# Mutating a minibinder against a Thermodesulfobacteriota enzyme

The target was a nucleoprotein/polynucleotide-associated enzyme from Thermodesulfobacteriota.

Target sequence: MGLSLQEQLLKAGMVNKKQVKQAEHEKRVKNKKKRKYGAPAEDSAKIKLQQQQAELAKQQQKLSAEQNQQRQRKADQAAAKQLIKSNQLALDEGDVVYRYVASGKIKQISVTQDVADKLSAGRAGLAMGDKDVVLIPTEAVLKILKRDEDSILLYNDPAQVEDDYPSDW

Starting binder sequence: GPRRGGPPNEVTDEEWMREERRMPEPMREYARRLRLFIQEQSERAARRLRRAYRRMPPRAREGMRQWMRDFFPNPNANPRRFRQ

Every structure and every change in binding described here came from computation, and none was measured.

Mutant 1. For this binder, P2A was predicted to be binding-neutral. Position 2 lay in the binder's N-terminal loop, where neither proline nor the more flexible alanine kept hold of the target. Although the pose moved, the starting sequence remained the working design.

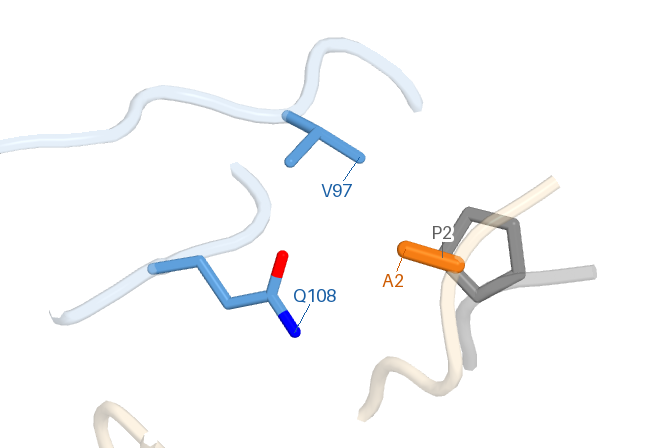
P2A near target V97 and Q108, with the old side chain in gray, the new one in orange and target residues in blue. In every panel, a dashed line is a polar contact in that particular model; the text goes by what most predictions agree on, which may be fewer bonds.

Mutant 2. The way I saw the prediction, R81Q was a non-event for binding. In the binder's C-terminal loop, arginine had rested against target D163, whereas the shorter, uncharged glutamine found no lasting partner. That contact seemed dispensable, and the mutation was not kept.

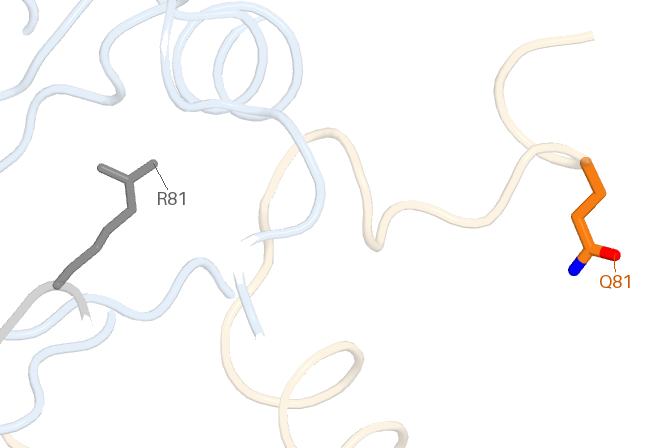
R81Q, with the old binder overlaid on the new pose and no target residue near enough to draw.

Mutant 3. V11E made predicted binding weaker and was discarded. Valine, in the binder's N-terminal loop, had hydrogen-bonded backbone to backbone with target I106 and nestled against I106 and Q108. Glutamate instead formed a salt bridge with target K105. The pose moved, and binder N9 lost its backbone bond to target Q108, while binder P7 picked up contacts and P8 lost some. Valine favors an extended backbone, so it probably held the loop along the target's strand in a way that an ion pair could not replace.

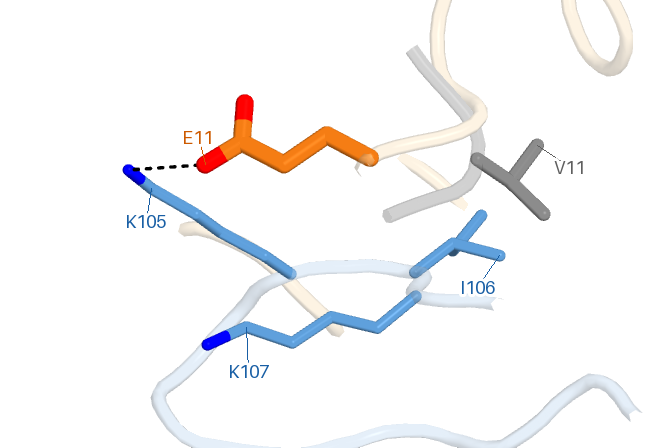
V11E with target K105, I106 and K107, the old binder overlaid on the new pose.

Mutant 4. The computed verdict on N74Y was a neutral change. Asparagine, in the loop after binder helix 4, had only grazed target Y98, while the larger tyrosine lay against target N156. The pose adjusted, giving binder E10 a salt bridge to target K107 but parting binder I38 from target G104. These changes may have offset each other, and N74 stayed.

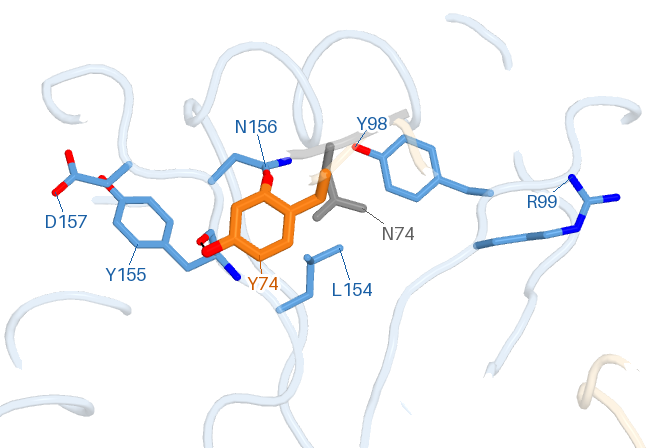
N74Y with target Y98, R99, L154, Y155, N156 and D157.

Mutant 5. F72W was predicted to be highly unfavorable for binding and was rejected. Phenylalanine on binder helix 4 had sat against target R99 and I106. With tryptophan, the binder could not be placed reliably, so there were no new contacts to interpret. One plausible explanation was that the space suited a single ring and could not accommodate the bulkier indole.

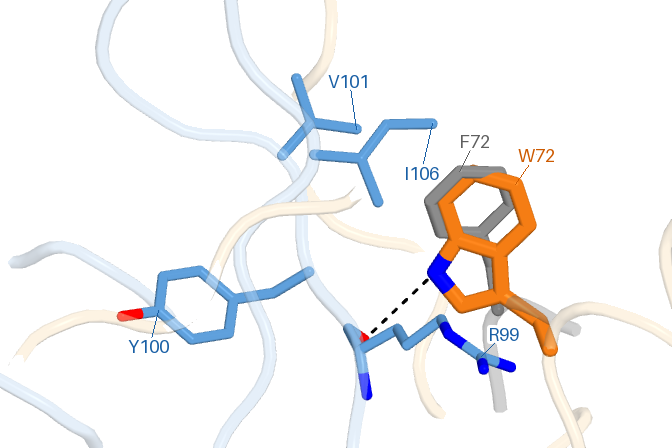
F72W with target R99, Y100, V101 and I106.

Mutant 6. In this binder, N9D left modelled binding about the same and was not adopted. Aspartate preserved the loop's backbone pairing with target Q108 but lost asparagine's additional hydrogen bond to that residue. Elsewhere, binder E10 gained a salt bridge to target K107 and binder P8 left target I109. The backbone appeared to matter more here than the side chain.

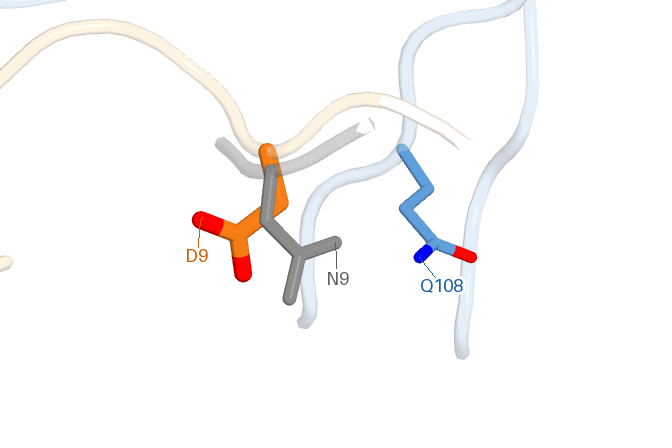
N9D beside target Q108.

Mutant 7. As I read the model, E10I did little for binding either way. Glutamate in the binder's N-terminal loop had both touched target K105 and paired with its charge, and isoleucine kept only the packing. The pose changed, with binder P8 moving from target I109 to K107. The salt bridge looked replaceable, but the working design kept E10.

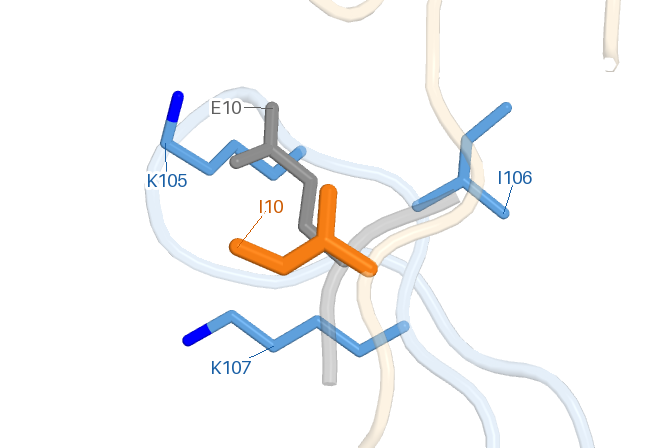
E10I with target K105, I106 and K107, the old binder superimposed on the new pose.

Mutant 8. Y30Q made computed binding no different. Tyrosine on binder helix 2 had just brushed target W169, and glutamine formed a hydrogen bond with target Y165. An exposed hydrogen bond often gains little because it replaces bonds to water, which may explain the result. Y30 was retained.

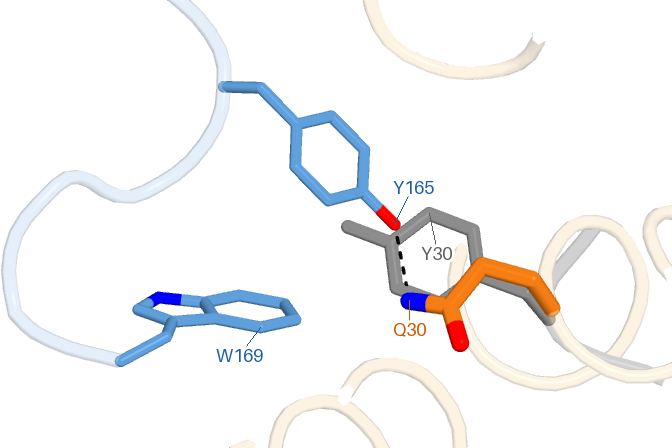
Y30Q with target Y165 and W169.

Mutant 9. In summary, Y53Q was a neutral change in the prediction. Tyrosine on binder helix 3 had hydrogen-bonded to the backbone of target P166 and leaned on W169, and glutamine kept only the W169 contact. Binder M64 also replaced R50 against that tryptophan. The target's C-terminal tail seemed to accept several arrangements, and the mutation was not carried forward.

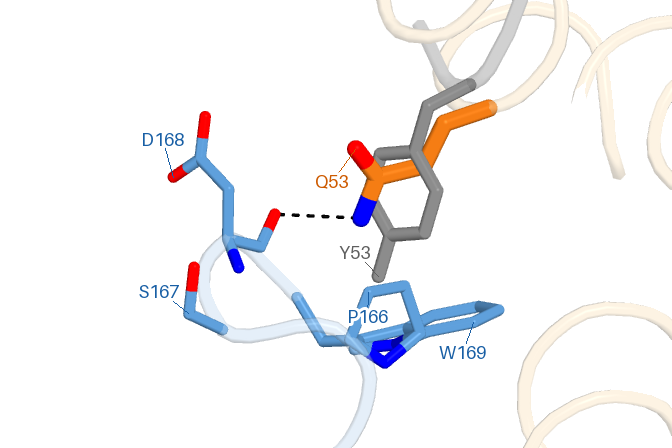
Y53Q with target P166, S167, D168 and W169.

Mutant 10. F71Q was unfavorable for predicted binding and was dropped. Phenylalanine on binder helix 4 had lain against target R99 while its backbone hydrogen-bonded to that residue. Glutamine made a hydrogen bond to R99, but the packing and backbone bond disappeared as the pose moved. An aromatic face can cover arginine's flat, charged group and its carbon chain, and a flexible amide was probably a poor substitute.

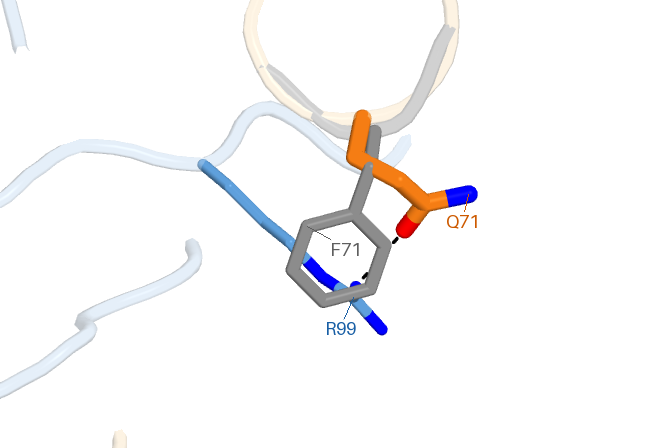
F71Q beside target R99, with the old binder overlaid on the new pose.

Mutant 11. For this binder, R54I was expected to have little effect on binding. Arginine on binder helix 3 had been at the fringe of target W169, and isoleucine made no persistent contact. There was apparently little to lose, and the working design was unchanged.

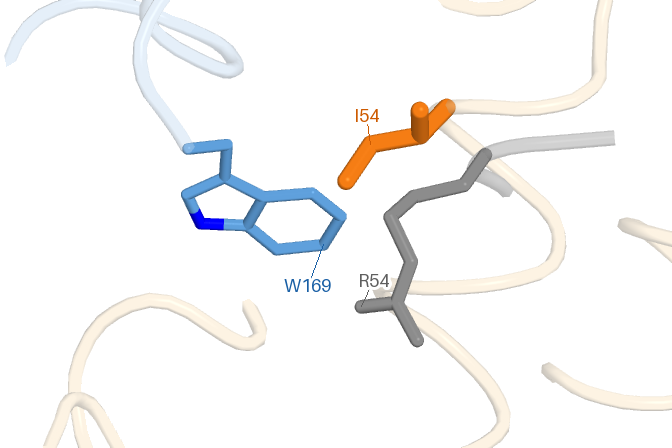
R54I near target W169.

Mutant 12. By my reading, F71E was a predicted loss for binding. Glutamate formed a salt bridge with target R99 but gave up phenylalanine's packing and backbone bond. In the altered pose, binder N9 also lost a hydrogen bond to target Q108, and binder R69 its salt bridge to target D164. Together with F71Q, this suggested that the ring served R99 better than a polar partner, even one of opposite charge. F71 stayed.

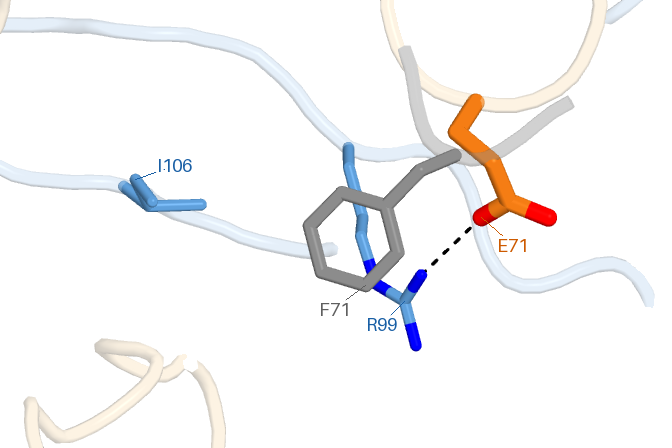
F71E with target R99 and I106.

Mutant 13. N9Q made no real difference to modelled binding and was set aside. Like aspartate, the longer glutamine kept the binder's backbone pairing with target Q108 and lost the extra hydrogen bond. Binder M68 and R69 also let go of target Y165 and D164, respectively, which suggested that those tail contacts were not essential.

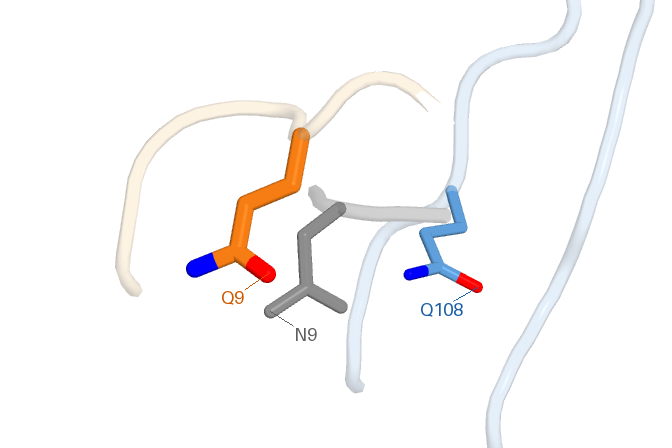
N9Q beside target Q108.

Mutant 14. The predicted result for F82Y was a neutral change. Neither ring, near the binder's C-terminus, engaged the target consistently, so the added hydroxyl had no evident partner there. The starting sequence was still the working design.

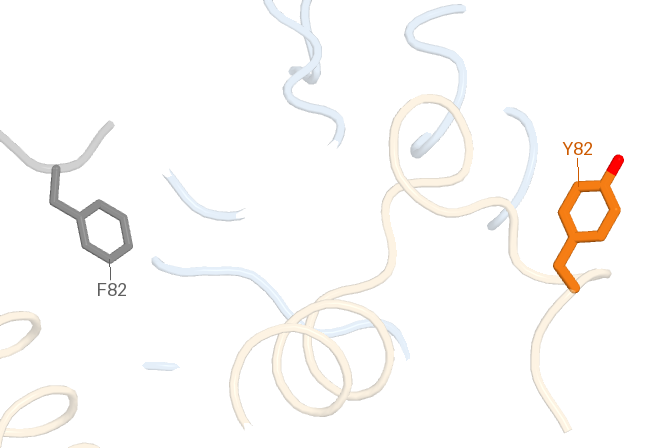
F82Y, with the old binder superimposed on the new pose and no target residue within drawing range.

Mutant 15. P73H was favorable for predicted binding and became the working design. Proline, just after binder helix 4, had contacted only target Y98. In a shifted pose, histidine lay against target V96 and Y98, hydrogen-bonded to Q113 and made a backbone hydrogen bond to S120. At the target's Y165, binder Y53 replaced M68. Histidine offered a flat ring with polar nitrogens and freed the backbone from proline's constraint, and either feature could have helped.

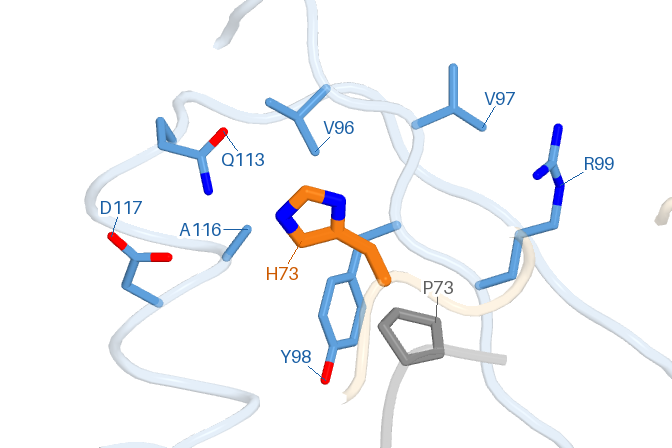
P73H with target V96, V97, Y98, R99, Q113, A116 and D117.

Mutant 16. For the binder now carrying P73H, R3K was computed to be binding-neutral. The swap preserved a positive charge in the N-terminal loop, and neither residue settled on the target. Binder N78 gained a contact with target Y165 without evident benefit, so R3 was kept.

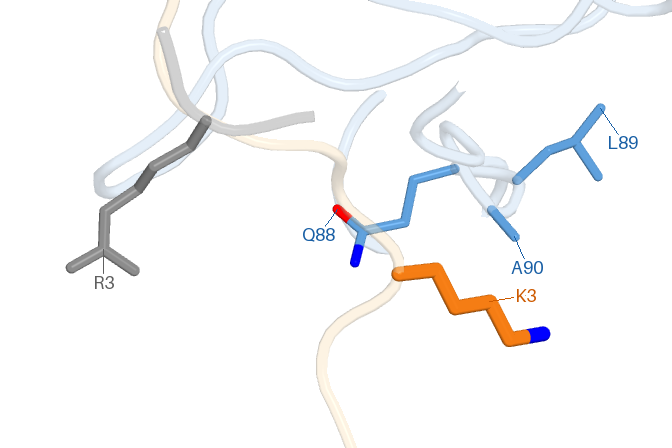
R3K near target Q88, L89 and A90, with the old binder overlaid on the new pose.

Mutant 17. The way I saw it, G5R was a predicted gain for binding, and it joined P73H in the working design. Glycine in the binder's N-terminal loop had skimmed target L91, E93 and S110, yet arginine made no stable contact, so local interactions did not explain the gain. Farther away, binder H73 gained a hydrogen bond to the backbone of target V97, and binder N74 met target Y98 and hydrogen-bonded to S120. Binder P8 and V11 lost packing against target V133 and Q108, respectively. Any benefit was perhaps indirect.

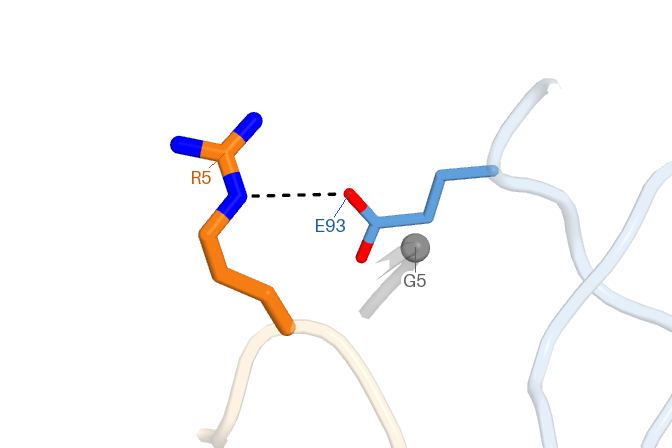
G5R near target E93, with the old binder overlaid on the new pose.

The best design overall was G5R/P73H. Its predicted binding was far better than that of the starting binder, and its interface was modelled with confidence.

Final binder sequence: GPRRRGPPNEVTDEEWMREERRMPEPMREYARRLRLFIQEQSERAARRLRRAYRRMPPRAREGMRQWMRDFFHNPNANPRRFRQ

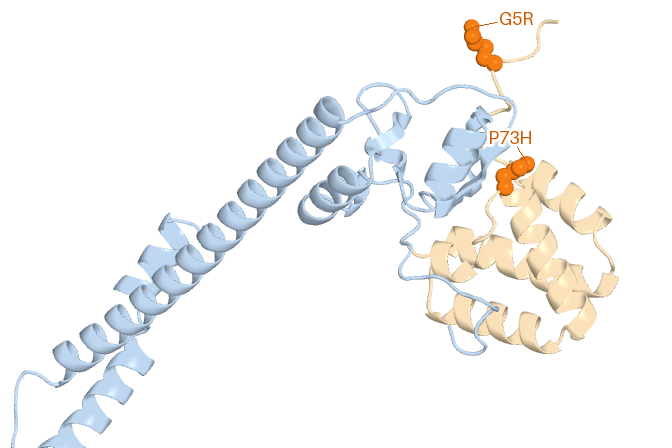
The whole final complex, with the target in pale blue, the binder in pale orange and the G5R/P73H side chains as orange spheres.

The predictions favored a binder that gripped the target's strands at V96–V101 and K105–Q108. Binder positions 9 and 11 paired their backbones with target Q108 and I106. Position 9 accepted asparagine, aspartate or glutamine, whereas position 11 preferred nonpolar valine to glutamate. Binder W16 and I38, never mutated, added hydrophobic cover around target I106. At target R99, the models favored phenylalanine at both binder positions 71 and 72. Next door, they preferred histidine to proline at binder position 73, against target V96–Y98, and in the final model binder residues 74–76 extended this patch to target S120.

The target's tail, including Y165 and W169, was contacted by several binder residues, but the substitutions tried around it changed little. Arginine was favored over glycine at binder position 5 for no clear structural reason. The predictions argued against enlarging F72 to tryptophan, and against trading the packing and backbone bonds of V11 or F71 for a polar side chain, even one that made a new salt bridge.